An arginine on a helix, flanked by methionine, alanine and proline, is the most distinctive residue of this site on a bacterial EthD domain-containing protein. It places a positive charge amid nonpolar surface. The binder, a 94-residue minibinder, faces the site mainly with its β-strands. All structures and binding outcomes here are computed, and none is measured.

Target sequence: MIKLSILLARKKELSHEEFVTYHKTNHAQLFASIPVVKKYVKKYVQCHSLLENPPGLPAPAYDGITEIWLDDMEALGKVFTDEQYMAIIRPDEGKFIDLQGCSFLISTENQVI

Starting binder: MKILKVLKVEDEDMYYYQFELYSEKSKNLYYVYILQSKKGKIIPEMVMSRSPKGPFSARLVPREAQDNLELSGFSEENKEAIRLAVKYLKEKNQ

This is the structural model for those sequences.
């Protein structure tokens, strides 16, 4: 089991609130509808930054985190190279995400508690 | 390296392209993602690779390299895949 974390930067034309609304509604429904996602994605979680970090910490660097659990790297590759995924999800990302501003982390989990 | 498939998706302001390419040398598949404006500007965004038995990889094309294709730090096959896909679009638009 691996997890892809995408640290999301919003498009400059959107407020944080507009980004969060679009992510939670329009994009969430489209992402979940894709057959390759239904086949290979085991869990999908959207995280959204709060308005501010506590005083003394820098402002949040990202608007949110997309977290996607898959069995392995092969499953990840199948999802993100899929033609329906590319045709439906990639254009929708263009409505609210600044792709070049995002960061990507692929990890394994060690559950301590 | 040769182009196996080109997917084109039209949106309001942009064309979205996915190129699938194959390298006989490495036996890898490459997927190149390119935006094209309706005015014809070609913007390569990302290259991904899959091997039959090796790791999946992905790399964003930095903003500063999207126009000039100065792809410092990219593998030779990633560079070749990106350049072939861009050449294909330039020739097709002529």
């Amino acid at each position: 089991m691996i997890k892809l974390s995408i640290l999301l930067a919003r498009k400059k034309e959107l407020s944080h609130e507009e980004f969060v609304t679009y992510h939670k509604t329009n994009h969430a429904q489209l992402f979940a509808s894709i057959p390759v996602v239904k086949k290979y994605v085991k869990k999908y979680v959207q995280c959204h930054s709060l308005l501010e970090n506590p005083p003394g910490l820098p402002a949040p660097a990202y608007d949110g985190i997309t977290e996607i659990w898959l069995d392995d790297m092969e499953a990840l590759g199948k999802v993100f190279t899929d033609e329906q995924y590319m045709a439906i999800i990639r254009p929708d990302e263009g409505k609210f995400i600044d792709l070049q501003g995002c960061s990507f982390l692929i990890s394994t989990e060690n559950q301590v508690i | 390296m040769k182009i196996l498939k080109v997917l084109k998706v039209e949106d309001e302001d942009m064309y979205y392209y996915q190129f699938e390419l194959y390298s006989e040398k490495s036996k890898n598949l490459y997927y190149v993602y390119i935006l094209q404006s309706k005015k014809g500007k070609i913007i390569p965004e990302m290259v991904m690779s899959r091997s039959p038995k090796g790791p999946f990889s992905a790399r964003l094309v930095p903003r500063e390299a999207q126009d000039n294709l100065e792809l410092s730090g990219f593998s030779e096959e990633n560079k070749e895949a990106i350049r072939l896909a861009v050449k294909y679009l330039k020739e097709k638009n002529q």

With glutamine in place of Leu60 and tyrosine in place of Gln66, the binder likely ranks below the starting design. Leu60 rests against the target's Leu99, Gln100 and Phe104. Glutamine keeps only Phe104, adding a hydrogen bond to its backbone, while Tyr66 finds no stable partner and the binder shifts. Lost nonpolar contact may contribute.

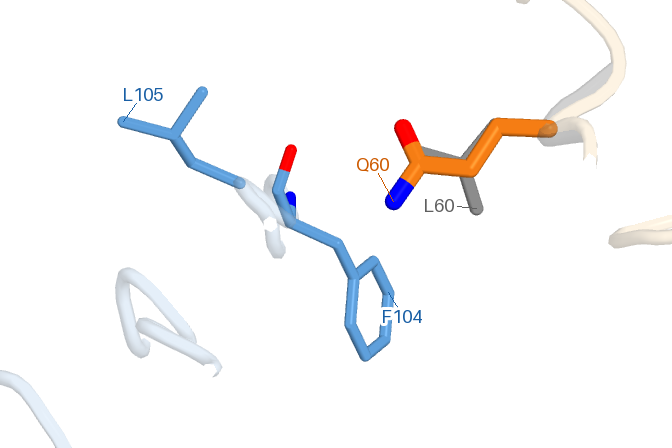
Glutamine in place of Leu60 near target Phe104 and Leu105, with the old binder overlaid on the new pose (old side chain gray, new orange, target residues blue). Each close-up shows one of several predicted models, with close polar atoms joined by dashes; only those that persist from model to model count as bonds in the text.

The model estimates that phenylalanine in place of Leu35 and tyrosine in place of Glu45 greatly diminish binding. Originally, Leu35 grazes the target's Arg90 and Glu45 forms a salt bridge with it. The variant has no reliable pose, so crowding by the rings is only a conjecture.

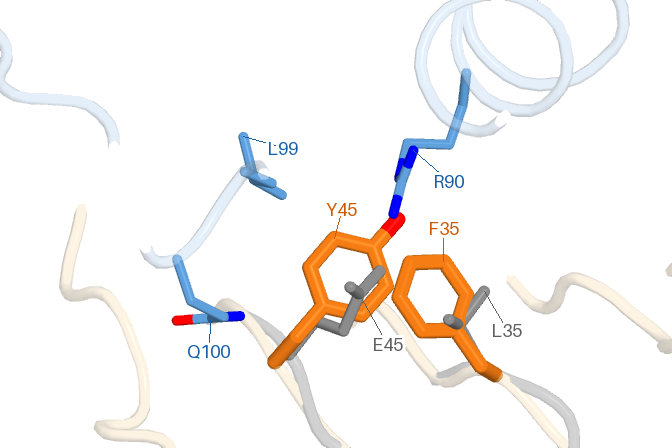
Phenylalanine at 35 and tyrosine at 45, overlaid on the earlier pose near target Arg90, Leu99 and Gln100.

The variant with glutamine in place of Lys5 and methionine in place of Leu35 is predicted to bind far less tightly. Neutral glutamine cannot reproduce the salt bridge from Lys5 to the target's Glu83, but without a dependable pose neither substitution can be singled out.

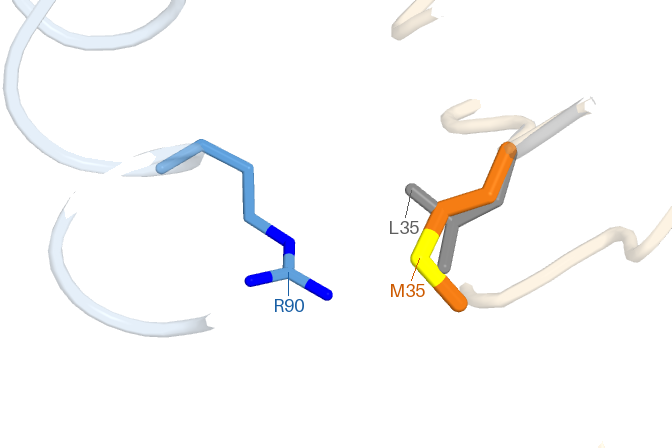
Methionine in place of Leu35, overlaid on the earlier pose near target Arg90.

Serine in place of both Gln18 and Tyr31 counts as a large predicted loss. Both serines touch the target's Met86, but Gln18's hydrogen bond to the target's Thr81 backbone disappears, as does Tyr31's contact with that threonine. Two such small side chains may leave the area underfilled.

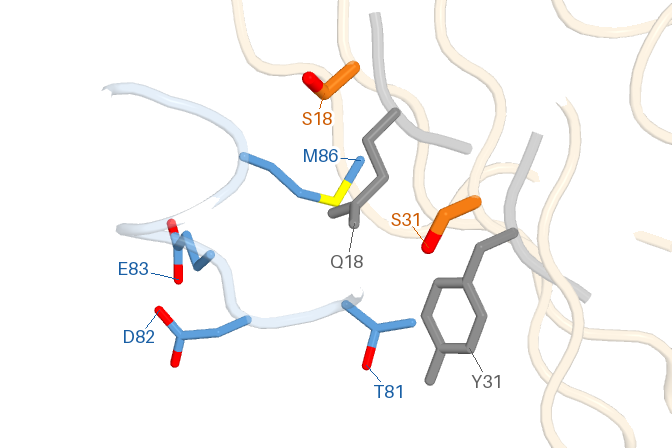
Serines at 18 and 31 near target Thr81 and Met86.

With arginine in place of Lys5 and methionine in place of Tyr16, the binder likely ranks below the starting design. Arg5 preserves the salt bridge to the target's Glu83, and Met16 lies against its Arg90 and Pro91 as tyrosine does. These similar contacts leave the decline unexplained.

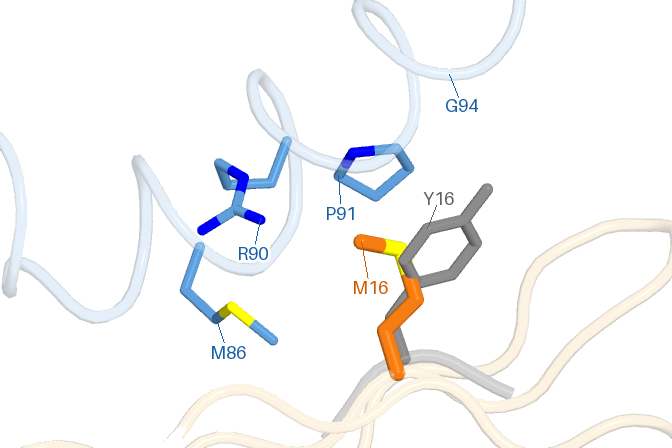
Methionine in place of Tyr16 near target Arg90 and Pro91.

The model estimates that serine in place of Tyr16 and glutamate in place of Gln18 sharply weaken binding. No pose is trustworthy. Serine removes the ring covering the target's Arg90 and Pro91, and glutamate lacks the amide that can donate a hydrogen bond to the Thr81 backbone; either could matter.

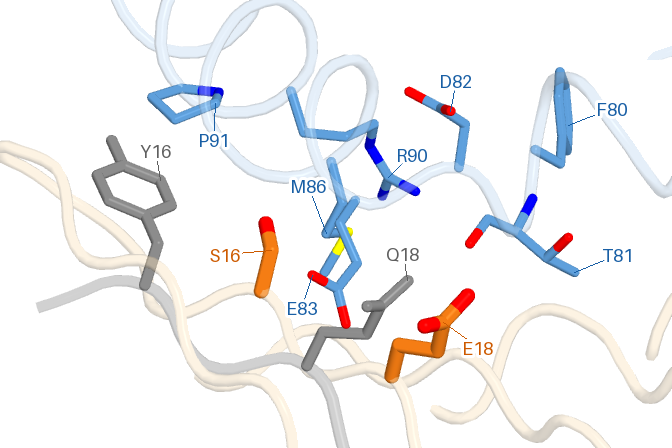
Serine at 16 and glutamate at 18 near target Thr81, Met86, Arg90 and Pro91.

The variant with leucine in place of Phe56 and serine in place of Gln66 is expected to bind much less tightly, and has no reliable pose. Phe56 covers the target's Met73, Leu76 and Gly77, whereas Gln66 only brushes Gln100, making the lost ring the likelier cause.

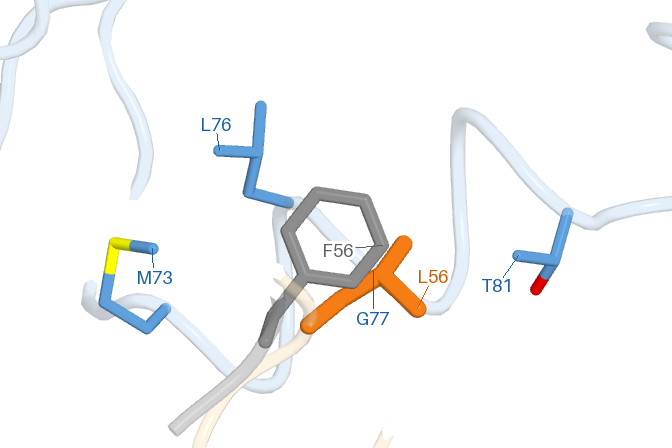
Leucine in place of Phe56, overlaid on the earlier pose near target Met73, Leu76 and Gly77.

Tyrosine in place of Arg63 is a predicted loss. This loop residue exchanges a salt bridge to the target's Asp98 for a backbone hydrogen bond to Gln100, suggesting that positive charge is useful here. The starting binder remains the best design so far.

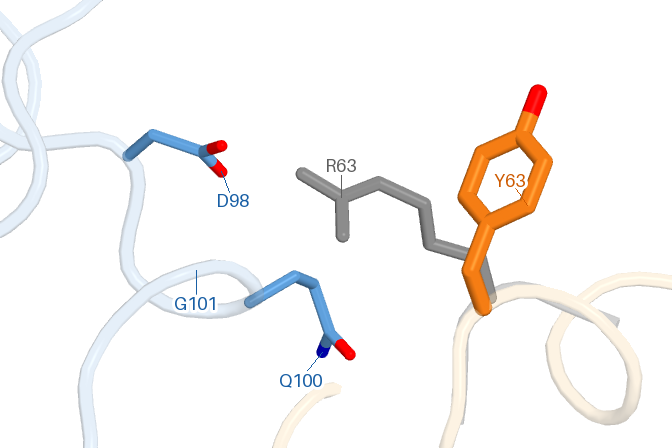
Tyrosine in place of Arg63 near target Asp98 and Gln100.

With asparagine in place of Gln18 and glutamate in place of Tyr33, the binder likely ranks above the best design so far. The old residues' hydrogen bonds to the target backbone at Thr81 and Phe80 vanish, though Asn18 stays against Met86. Glu33 takes over the salt bridge to the target's Arg90 from Glu45, and the binder's Tyr31 gains contact with Met86. The new charge pairing may help, but the effects are not separated. Both substitutions are carried forward.

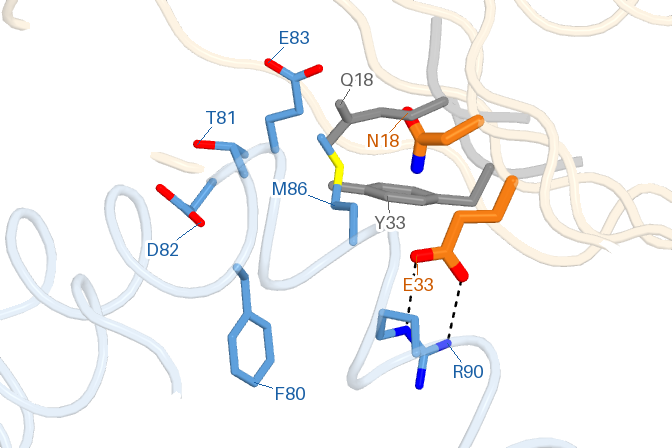
Asparagine at 18 and glutamate at 33 near target Phe80, Thr81, Met86 and Arg90.

The model estimates that glutamine in place of Glu45 boosts binding further. Without its salt bridge, Glu45 merely skims the target's Leu99 and Gln100. Gln45 makes a backbone hydrogen bond with Gln100, while the binder's Arg63 loses one. Removing an unpaired charge from the interface plausibly explains the gain, and Gln45 is kept.

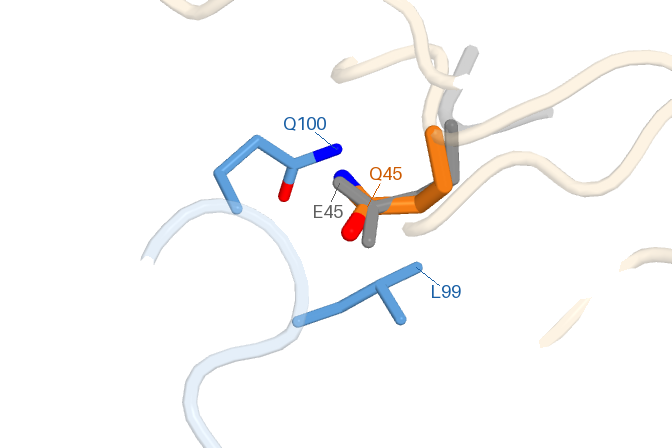
Glutamine in place of Glu45 near target Leu99 and Gln100.

The variant with leucine in place of Gln66 is predicted to bind about as tightly as the best design so far. Leucine sits more closely against the target's Gln100, but the binder's Gln45 loses its hydrogen bond there. The effects may cancel, and Gln66 stays.

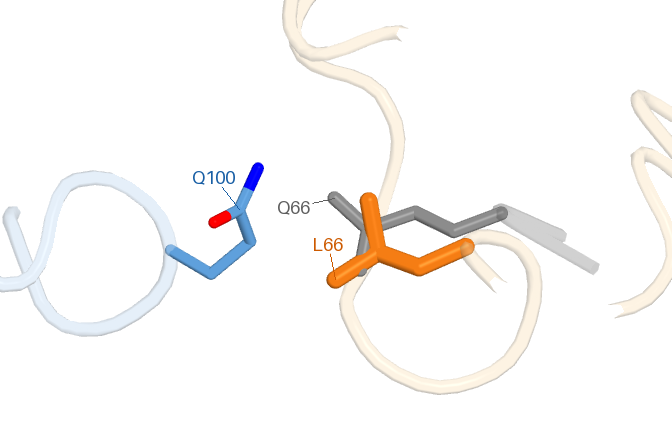
Leucine in place of Gln66 near target Gln100.

Tryptophan in place of Arg50 and tyrosine in place of Pro55 together count as a predicted gain. Trp50 retains arginine's hydrogen bond to the target's Thr81 and spreads over Glu74, Gly77 and Lys78, where glycine leaves room for a broad ring. Neither residue at 55 makes steady target contact, so tryptophan is the probable contributor, though it is not tested alone. Both are carried forward.

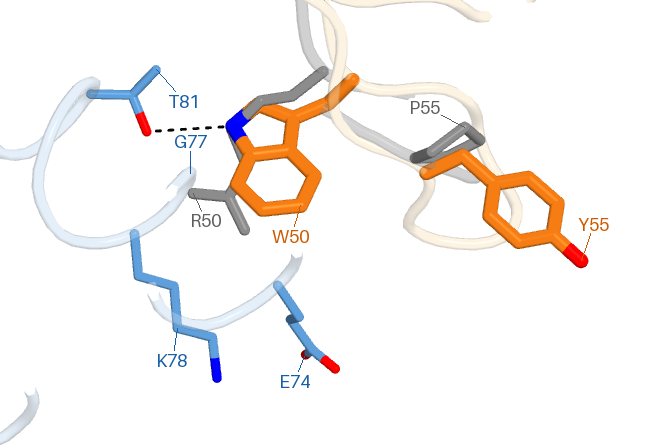
Tryptophan at 50 and tyrosine at 55, with target Glu74, Gly77, Lys78 and Thr81.

With leucine in place of Phe56 and proline in place of Val61, the binder likely ranks far below the best design so far. Pro61 preserves a backbone hydrogen bond to the target's Gln100, but Leu56 loses the ring's contacts with Gly77 and Phe80, and the binder's Met48 and Trp50 lose interactions with Thr81. As in the earlier Leu56 step, leucine may be too small.

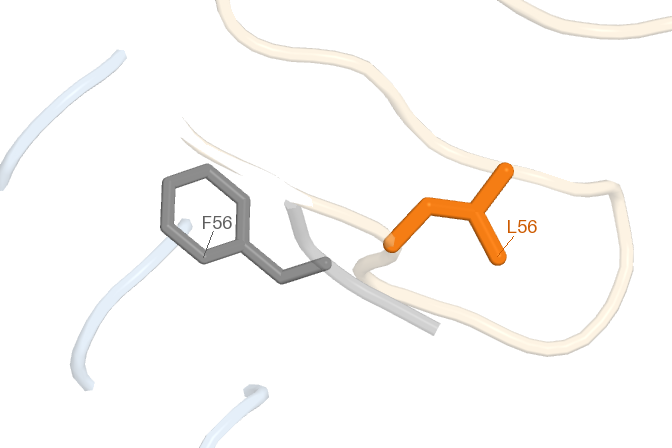
Leucine in place of Phe56, with the old binder overlaid on the new pose and no target residue near enough to draw.

The model estimates that threonine in place of Lys5 and arginine in place of Glu33 greatly diminish binding. The salt bridges to the target's Glu83 and Arg90 both disappear. Arg33 pairs with the target's Glu93 and hydrogen-bonds to the Arg90 backbone, but brings like charges together, which probably adds to the cost.

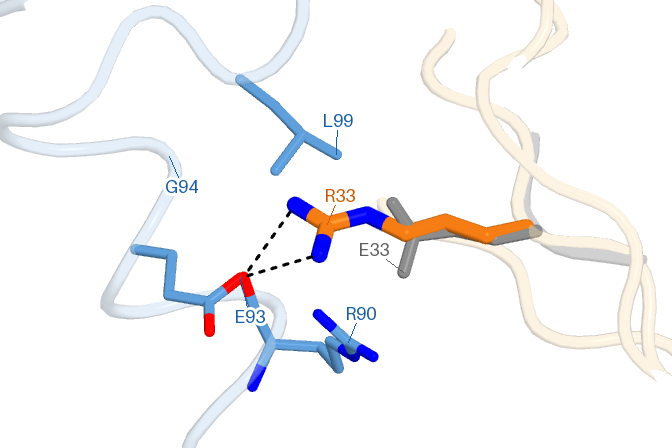
Arginine in place of Glu33 near target Arg90 and Glu93.

The variant with glutamate in place of Leu60 and histidine in place of Gln66 is expected to bind far less tightly. His66 maintains contact with the target's Gln100, whereas Glu60 leaves Leu99 and only grazes Phe104. A charged side chain seems poorly suited to this hydrophobic patch.

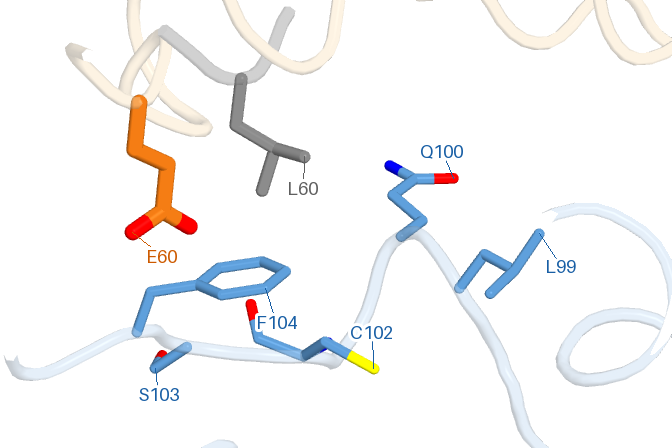
Glutamate in place of Leu60 near target Leu99 and Phe104.

Methionine in place of Val9 and histidine in place of Arg63 amount to a predicted loss. Met9 keeps the target's Ala87 but loses Pro91. His63 still touches Gln100 but forfeits the Asp98 salt bridge, as tyrosine does, so both substitutions may contribute.

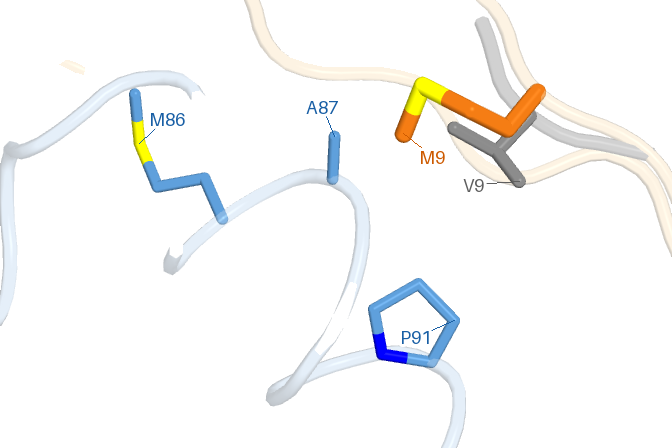
Methionine in place of Val9 near target Met86, Ala87 and Pro91.

The best design overall carries Asn18, Glu33, Gln45, Trp50 and Tyr55. It is predicted to bind far better than the starting binder, and its interface is modelled with confidence.

Final binder: MKILKVLKVEDEDMYYYNFELYSEKSKNLYYVEILQSKKGKIIPQMVMSWSPKGYFSARLVPREAQDNLELSGFSEENKEAIRLAVKYLKEKNQ

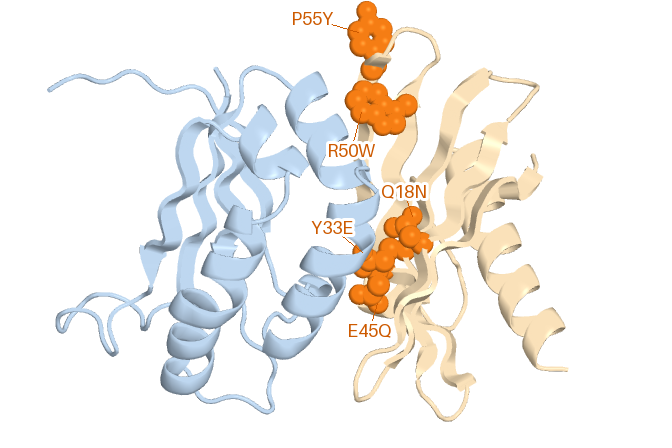
The final complex, with the target pale blue, the binder pale orange and side chains that differ from the start as orange spheres.

For this target, the predictions favor nonpolar coverage combined with matched charges. Binder Trp50 and Phe56 supply large rings around the target's Gly77, with Met48 against Phe80 and Thr81. Binder Leu7, Val9, Tyr16, Asn18 and Tyr31 cover the target's Met86, Ala87 and Pro91, and hydrophobic Leu60 meets Leu99 and Phe104. The favored charge pairs are binder Lys5 with Glu83, Glu33 with Arg90, and Arg63 with Asp98. Once Glu33 is present, neutral glutamine is preferred at 45, while 66 accepts glutamine or leucine.

The predictions disfavor losing the positive charge at 63. With less certainty, because the substitutions come in pairs, they also argue against a neutral residue at 5, a positive charge at 33, serine at 16 or 31, a smaller side chain at 56, and a polar or charged one at 60.